# Nanobody variants against a Streptomyces PASTA domain-containing protein

Target, a PASTA domain-containing protein from Streptomyces: MRTRTTAIVTAGLLLTTLTACGSSDKEDTKVDTPKPPAYTVANKKEKTKTGSADLVIPNATVAGAKAAIQDYAKTIDGLLNYSITVVRSNADKTYVCRGEWVKDEQAAEIYTGGRITSDTWPALDMNCPDPKGS

Starting nanobody, numbered sequentially along the chain: QVQLVESGGALVQPGGSLRLSCAASGFTFSKYVFRWYRQAPGKEREWVATISSGGKFTAYEDSVKGRFTISRDDARNTVYLQMNSLKPEDTAVYYCAKMNTDPGDFDLSYSWGQGTQVTVSS

Here is the predicted structure of the unmutated complex.
Amino acid sequence: MRTRTTAIVTAGLLLTTLTACGSSDKEDTKVDTPKPPAYTVANKKEKTKTGSADLVIPNATVAGAKAAIQDYAKTIDGLLNYSITVVRSNADKTYVCRGEWVKDEQAAEIYTGGRITSDTWPALDMNCPDPKGS
Amino acid sequence: QVQLVESGGALVQPGGSLRLSCAASGFTFSKYVFRWYRQAPGKEREWVATISSGGKFTAYEDSVKGRFTISRDDARNTVYLQMNSLKPEDTAVYYCAKMNTDPGDFDLSYSWGQGTQVTVSS
């Protein structure tokens, strides 16, 4: 069952809404986004058009890794392509998830060989093989 | 068997031109993105240029923009690198690379040729 029923937003409520005393009528106006686990950024490399970074999450789950990649991707600016890899430690080369971010169709063709396609840009494609999650 | 064979490397003087070729076999050429890389002695292999499947998009490392042109001839299964206005710092072994984009290839990898030596010396 959905536990967050019904925060209803109507267009007419905008004005009072806000102050401490009168604001208990706040609602969910948007789908909840997953909260990322804490992560440390490691091995960050950014060139003029591309970047890569590892997100270190001890005891990562696949769901947590996906949320962390989405969160980190919000910080990408001025680049065409970015590789984001979630690992459980700096010494462990096996990864939980990897995200590949591309700004547009040209970047997808140039940097991913067209593996990433999308109706909207930028696009983020994830692969989560996580051998320890089996 | 994927095979990439580069040719056309030579000794040239500064300001000269060369055209490198990369003959490909063992796979459906038109499906893939190709790149040129180069490696000078004692240095890491560095990206030079990329051409997308079908040739719609190209990209170049900043130091070669305006001097180098990547192209492809899908009928001949060949990728080219036209290099003009060559400088001594262009001296390197040049490698052709096929980007591996088959299903299940999320981690990018490349199939490499053997390389061809380009030397720019006065």
């Amino acid at each position: 069952m959905r536990t967050r029923t019904t925060a209803i937003v109507t267009a007419g409520l905008l004005l009072t809404t806000l102050t401490a005393c009168g604001s208990s009528d706040k609602e969910d106006t948007k789908v909840d986004t997953p909260k990322p686990p804490a992560y440390t950024v490691a091995n960050k490399k950014e060139k003029t058009k591309t970047g890569s970074a590892d997100l270190v999450i001890p005891n990562a789950t696949v769901a947590g890794a996906k949320a962390a990649i989405q969160d980190y991707a919000k910080t990408i600016d001025g680049l065409l392509n970015y590789s984001i890899t979630v690992v459980r430690s700096n010494a462990d080369k096996t990864y939980v998830c990897r995200g590949e971010w591309v700004k547009d169709e040209q970047a997808a063709e140039i940097y991913t060989g067209g593996r990433i396609t999308s109706d909207t840009w930028p696009a983020l494609d994830m692969n989560c093989p996580d051998p320890k999650g089996s | 068997q994927v095979q990439l064979v580069e040719s056309g490397g030579a000794l040239v003087q500064p300001g000269g031109s060369l055209r490198l070729s990369c003959a490909a076999s063992g796979f459906t050429f038109s499906k893939y993105v190709f790149r040129w890389y180069r490696q000078a002695p004692g240095k890491e292999r560095e990206w030079v240029a990329t051409i997308s499947s079908g040739g719609k998009f190209t990209a170049y490392e900043d130091s070669v923009k305006g001097r180098f042109t990547i192209s492809r001839d899908d009928a001949r299964n060949t990728v080219y690198l036209q290099m003009n206005s060559l400088k001594p710092e262009d001296t390197a072994v040049y490698y052709c690379a096929k980007m591996n984009t088959d299903p299940g290839d999320f981690d990018l990898s490349y199939s490499w040729g053997q390389g061809t030596q380009v030397t720019v010396s006065s």

All structures and binding outcomes here are computational predictions, and none was measured.

## Round 1: S53R and G104N

S53R and G104N together improved predicted binding over the starting design. In CDR2, S53 had made no lasting contact, whereas the long, positively charged arginine formed a salt bridge with the target's helical residue E109. Position 104, in CDR3, had no stable partner before or after. The salt bridge was the likelier contributor, though it was not tested alone, and the double mutant became the current lead.

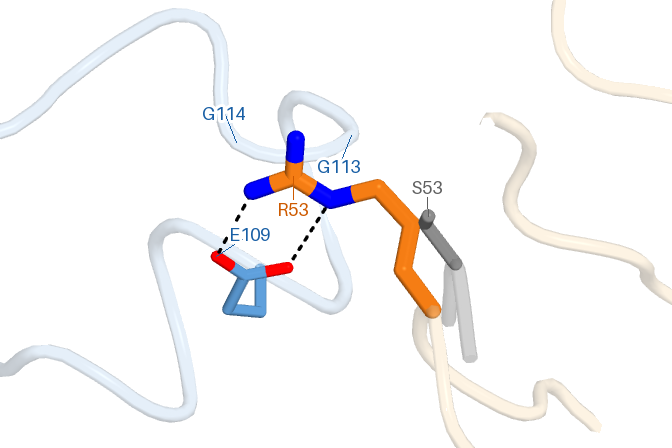
S53R beside target E109, G113 and G114, with the old side chain in gray, the new one in orange and target residues in blue. Throughout, dashed lines are the polar contacts of just the one model drawn; the discussion ignores those that don't recur across predictions.

## Round 2: T50E

With T50E, the modelled interaction became much weaker. T50 in CDR2 had rested against target I110, and the mutant could not be placed reliably on the target. A carboxylate was probably a poor match for that hydrophobic side chain, especially near the acidic target E109. Threonine was retained.

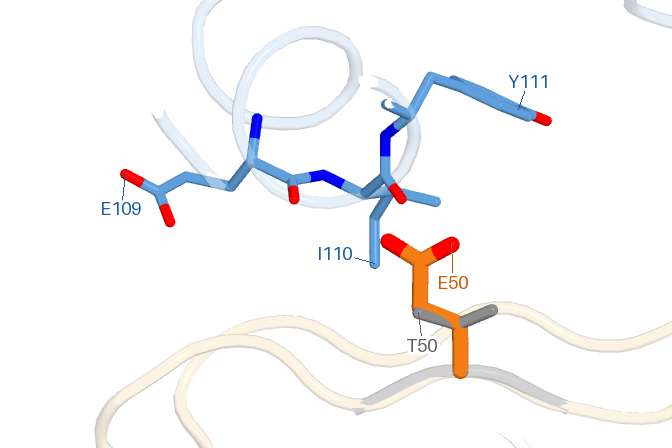
T50E laid onto the earlier design's pose, with target E109, I110 and Y111.

## Round 3: D105N

D105N strengthened the modelled interaction and was carried forward. The CDR3 aspartate had only grazed target R115, and the similarly sized but neutral asparagine made no persistent contact. The contacts did not explain the gain.

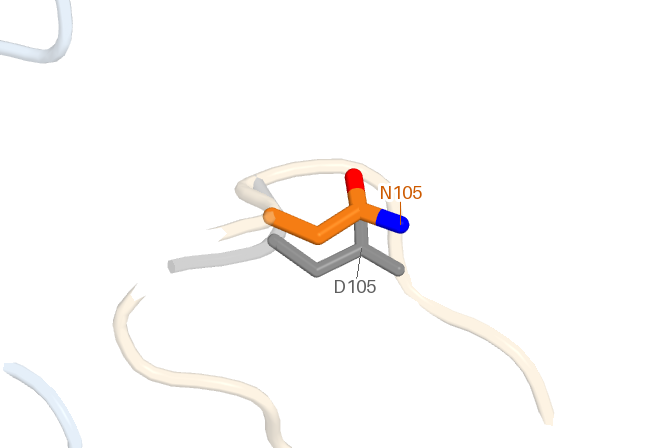
D105N, with no target residue close enough to be drawn.

## Round 4: Y32F, F57Y and N104G

Combining Y32F, F57Y and N104G improved predicted binding. In CDR2, Y57 kept the phenylalanine's packing against the target's helical residues E105, Q106, E109 and I110, and added a hydrogen bond to E105, presumably through its hydroxyl. G104 made a backbone hydrogen bond to target N127, which the asparagine had only brushed. Position 32 in CDR1 remained without a stable contact.

Elsewhere, binder R53 gained a backbone hydrogen bond to target E109, and binder T101 settled against target R115. All three mutations entered the current lead, their separate contributions unresolved.

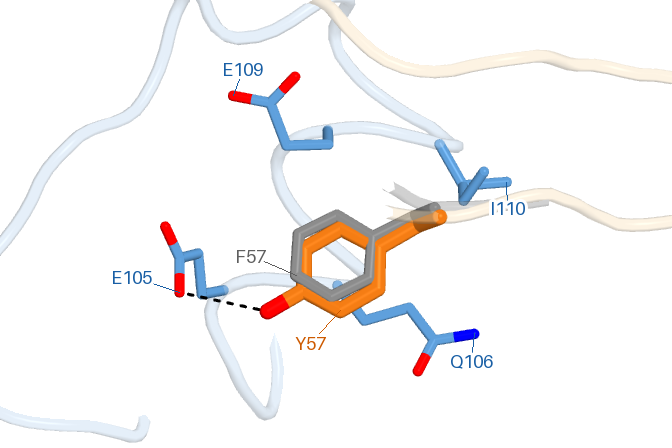
F57Y with target E105, Q106, E109 and I110.

## Round 5: F32H, Y57F and M99V

F32H, Y57F and M99V left predicted binding essentially unchanged. Phenylalanine at 57 gave up the hydrogen bond to target E105 and the contact with I110. In CDR3, M99 had lain against target T112 and G113, while the shorter valine scarcely reached G113. Neither residue at 32 engaged the target. The effects may have been small or may have cancelled, and the current lead stood.

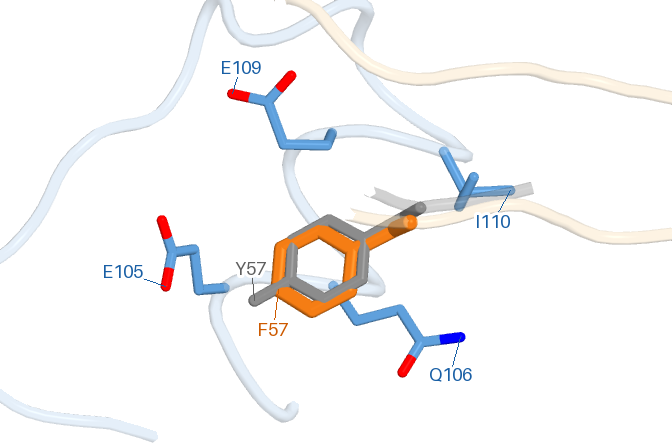
Y57F with target E105, Q106, E109 and I110.

## Round 6: S52K, R53Y and F106M

S52K, R53Y and F106M sharply reduced predicted binding and were discarded. No reliable pose emerged. Previously, binder S52 had sat against target E109, and R53 had formed a salt bridge with it. Binder F106 had covered the target's strand residues R98, G99, E100, D125, M126 and N127, along with loop residue R115. Crowding at 52, loss of the charge at 53 or loss of the broad ring at 106 could each have contributed.

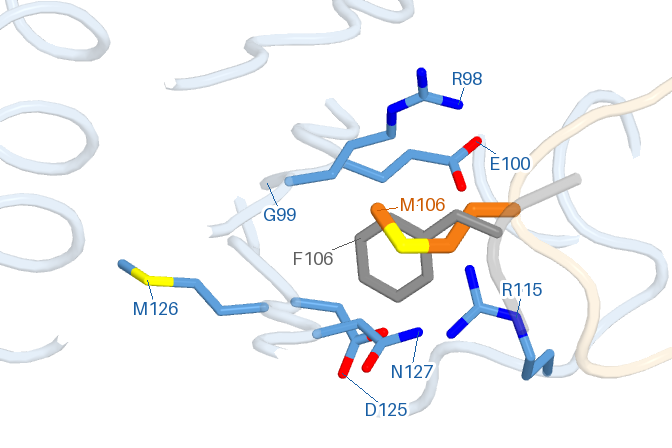
F106M with target R98, G99, E100, R115, D125, M126 and N127.

## Round 7: R53S and Y57V

After R53S and Y57V, the modelled interaction was far weaker, and the binder's placement became uncertain. Serine could not replace the arginine's salt bridge to target E109. Valine lacked both the ring that had lain along the target helix and the hydroxyl suited to target E105. Removing both holds on one helix probably accounted for the loss, and neither mutation was kept.

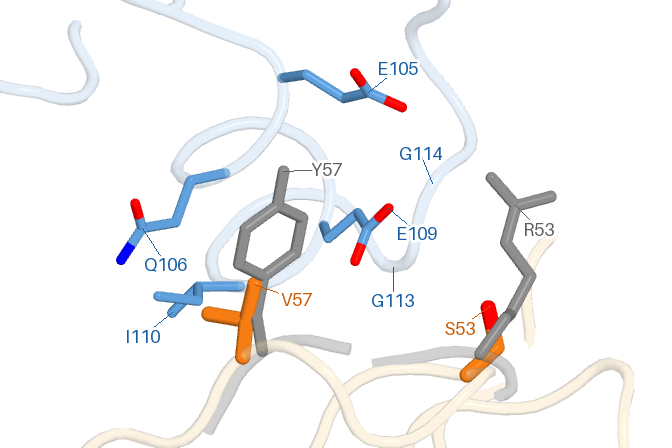
Y57V and R53S with target E105, Q106, E109, I110, G113 and G114.

## Round 8: V33N, Y57I and N105T

V33N, Y57I and N105T greatly reduced predicted binding, leaving no dependable pose. In the current lead, which was retained, V33 in CDR1 lay against target G113, Y57 lined the target helix, and N105 only skimmed target R115. A polar group at 33 and the missing ring at 57 were both plausible causes, but could not be separated.

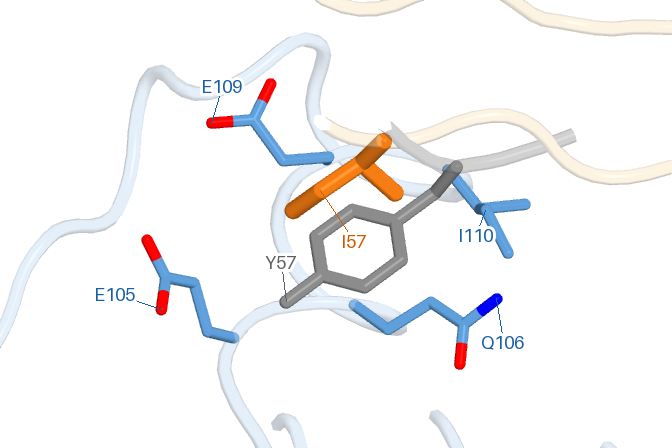
Y57I with target E105, Q106, E109 and I110.

## Round 9: V33R

V33R alone made the modelled interaction much weaker, and no trustworthy complex was obtained. The valine had fitted against target G113, a loop residue whose lack of a side chain allows close approach. A long, charged arginine probably could not be accommodated there. Together with round 8, this suggested a preference for a compact, nonpolar residue, and V33 stayed.

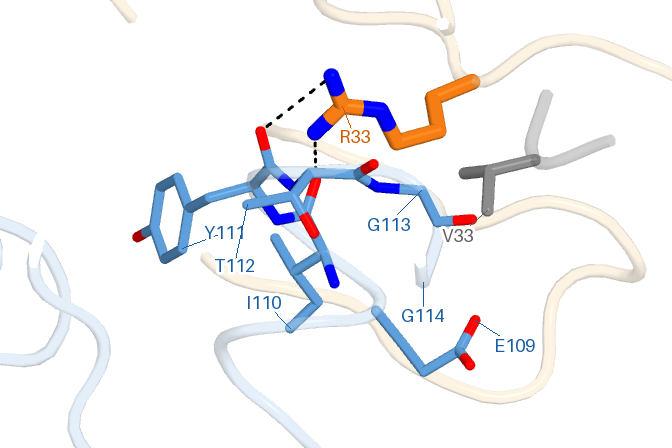
V33R with target residues E109 through G114.

## Round 10: M99Y

M99Y caused a large drop in predicted binding and was not adopted. Tyrosine still met target T112 and G113, as methionine had, but other contacts suffered. Binder T101 lost its packing against target G113 and R115, and binder R53 lost its backbone hydrogen bond to target E109. The rigid, bulky ring may have held its neighbours away from the target.

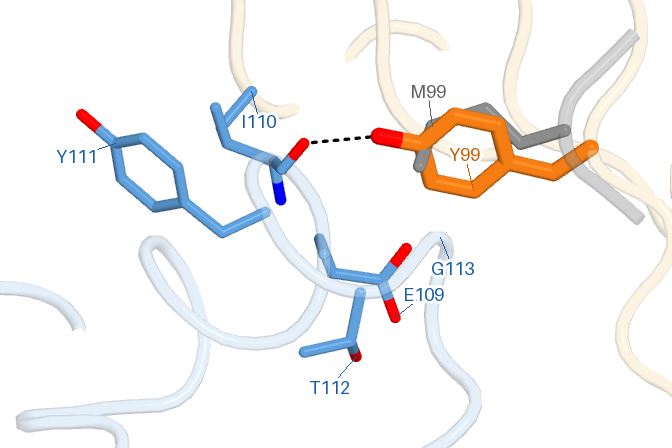
M99Y with target residues E109 through G113.

## Round 11: F106Q

F106Q weakened the modelled interaction. Glutamine formed hydrogen bonds to the backbones of target R98 and D125 and to the D125 side chain, but the ring's broad packing shrank to target R98 and N127. Binder S52 lost its contact with target E109, and R53 its backbone hydrogen bond there, while binder M99 gained contact with target Y111. The new polar bonds apparently did not make up for the aromatic surface, so F106 remained.

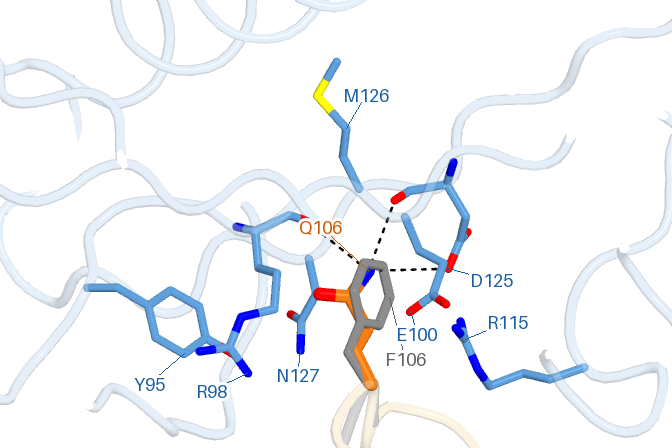
F106Q with target Y95, R98, E100, R115, D125, M126 and N127.

## Round 12: T58S and G104P

With T58S and G104P, predicted binding was reduced. Either residue at 58 made only glancing contact with target Q106 and I110. Proline at 104 lost the glycine's backbone hydrogen bond to target N127 and merely brushed R98 and R115. Hydrogen bonds from binder R35 to target I110 and from binder R53 to target E109 also disappeared, and binder M99 traded target G113 for Y111. Proline's restricted backbone may have reshaped CDR3, though its effect was not isolated. Both mutations were dropped.

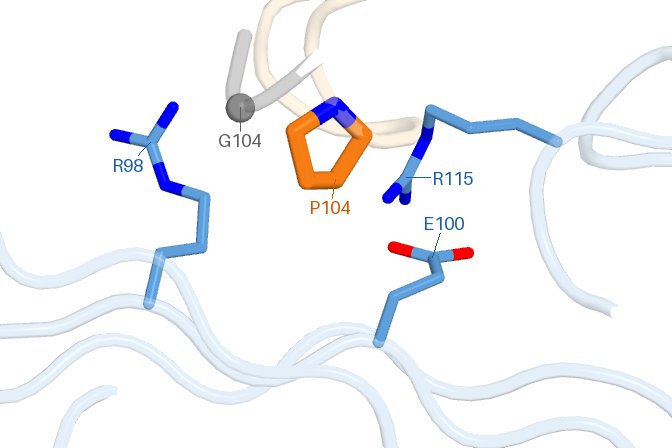
G104P with target R98, E100 and R115, the old binder laid onto the new pose.

## Round 13: R35E and D102N

R35E and D102N gave a far weaker modelled interaction, so the current lead was retained. R35 in CDR1 had donated a hydrogen bond to the backbone of target I110, a role glutamate could not fill, and E35 found no stable partner. Position 102 lightly touched target R115 in both forms. Binder R53 also lost its backbone hydrogen bond to target E109, while binder M99 and T101 lost packing against target G113 and R115, respectively. Binder F106 gained a contact with target S83. The charge reversal at 35 was the more probable cause.

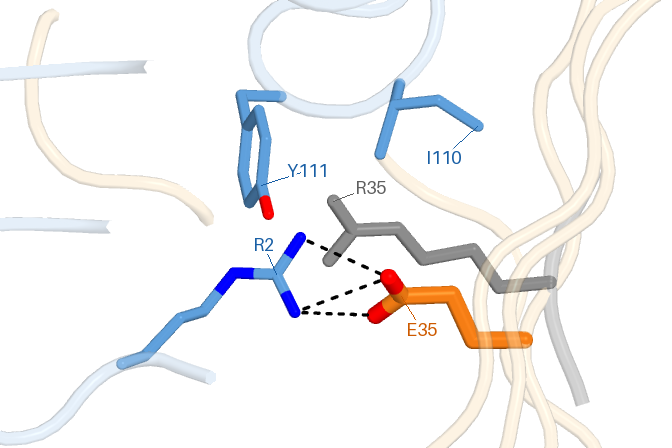
R35E with target R2, I110 and Y111.

## Round 14: M99V and G104N

Pairing M99V with G104N improved predicted binding, and both joined the current lead. Direct contacts diminished: valine only grazed target G113, where methionine had pressed against T112 and G113, and asparagine replaced the backbone hydrogen bond to target N127 with a faint touch. Binder R53, however, gained packing against target G114.

A smaller residue at 99 may have let the surfaces settle together, consistent with the tyrosine result. Neither mutation could take the credit, since M99V had been part of a neutral set in round 5, and swaps between glycine and asparagine at 104 had accompanied gains in both directions.

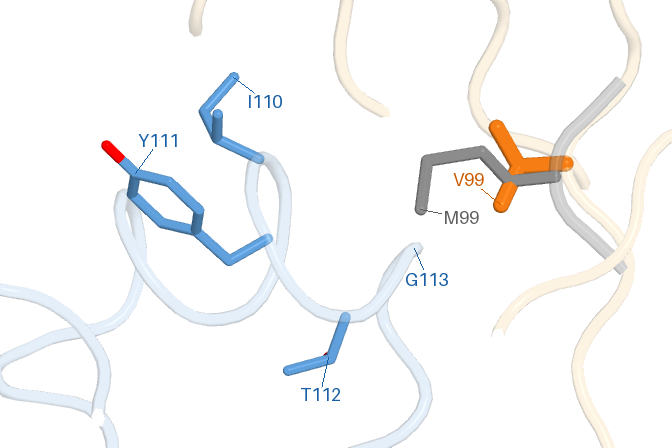
M99V with target I110, Y111, T112 and G113.

## Round 15: L108D

L108D severely reduced predicted binding. The CDR3 leucine had leaned on target T112, whereas aspartate made only marginal contact with target Y111. Binder F106 lost its contact with target D125, and binder R53 its backbone hydrogen bond to target E109, although binder Y57 regained target I110. Replacing nonpolar packing with a strongly hydrated charge probably loosened the fit. Leucine was kept.

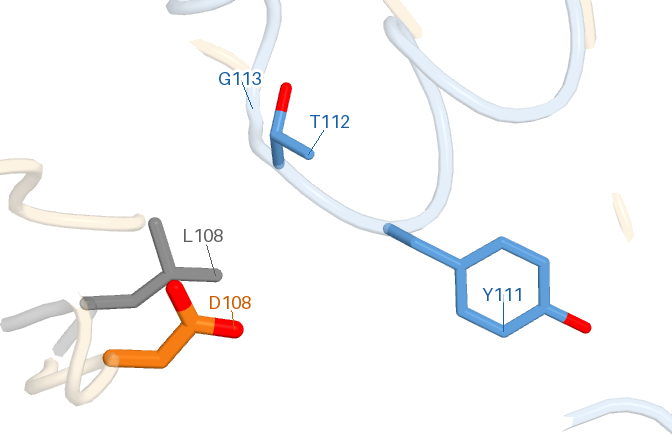
L108D with target Y111, T112 and G113.

## Round 16: R53T, A59W and P103L

R53T, A59W and P103L made the modelled interaction far weaker, with no credible pose, and were set aside. Threonine lacked the charge and reach with which R53 had engaged target E109 and G114. Tryptophan may have been too large where A59 had fitted against target I110. Binder P103 had hardly touched target R115 and N127 but might have helped shape CDR3. The three effects could not be distinguished.

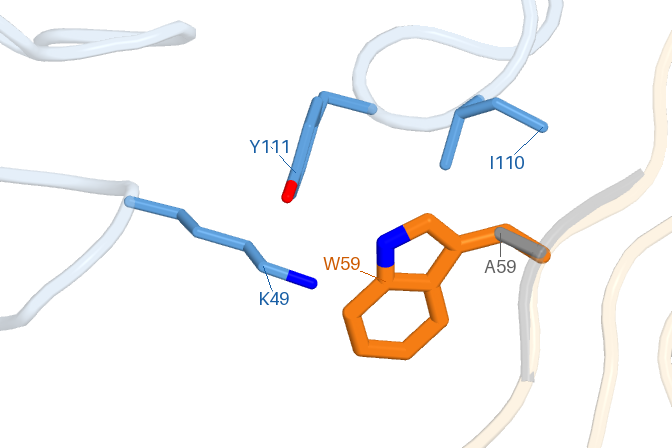
A59W laid onto the earlier design's pose, with target K49, I110 and Y111.

## Final design and target preferences

The round 14 variant ranked highest, with predicted binding much improved over the start and a confidently modelled interface. It carried Y32F, S53R, F57Y, M99V, G104N and D105N.

Final sequence: QVQLVESGGALVQPGGSLRLSCAASGFTFSKFVFRWYRQAPGKEREWVATISRGGKYTAYEDSVKGRFTISRDDARNTVYLQMNSLKPEDTAVYYCAKVNTDPNNFDLSYSWGQGTQVTVSS

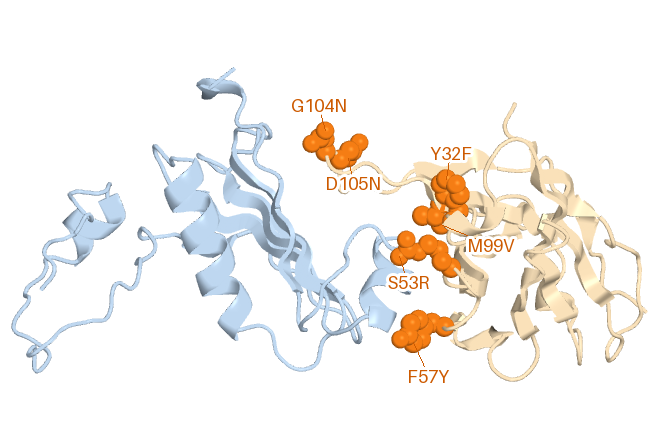
The final complex, with the target in pale blue, the binder in pale orange and side chains that differ from the start as orange spheres.

The predictions favored a binder that engaged three parts of the target. Along the helix, acidic target E105 and E109 were matched by positive binder residues K56 and R53, respectively, with an aromatic ring at 57 and a small serine at 52. Target I110 was met by small, uncharged side chains at 50 and 59, and its backbone by the hydrogen-bond donor R35. The target loop from T112 to R115 suited compact residues at 33 and 101 and a hydrophobic leucine at 108, with valine or methionine at 99. On the strands, the models preferred the broad ring of binder F106, beside a salt bridge from binder D107 to target R98.

The predictions disfavored arginine at 33, acidic residues at 50 and 108, a bulky ring at 99 and a polar replacement at 106. Evidence from combined mutations only also argued against shortening R53, placing branched aliphatic residues at 57, reversing the charge at 35, enlarging A59 or putting proline at 104.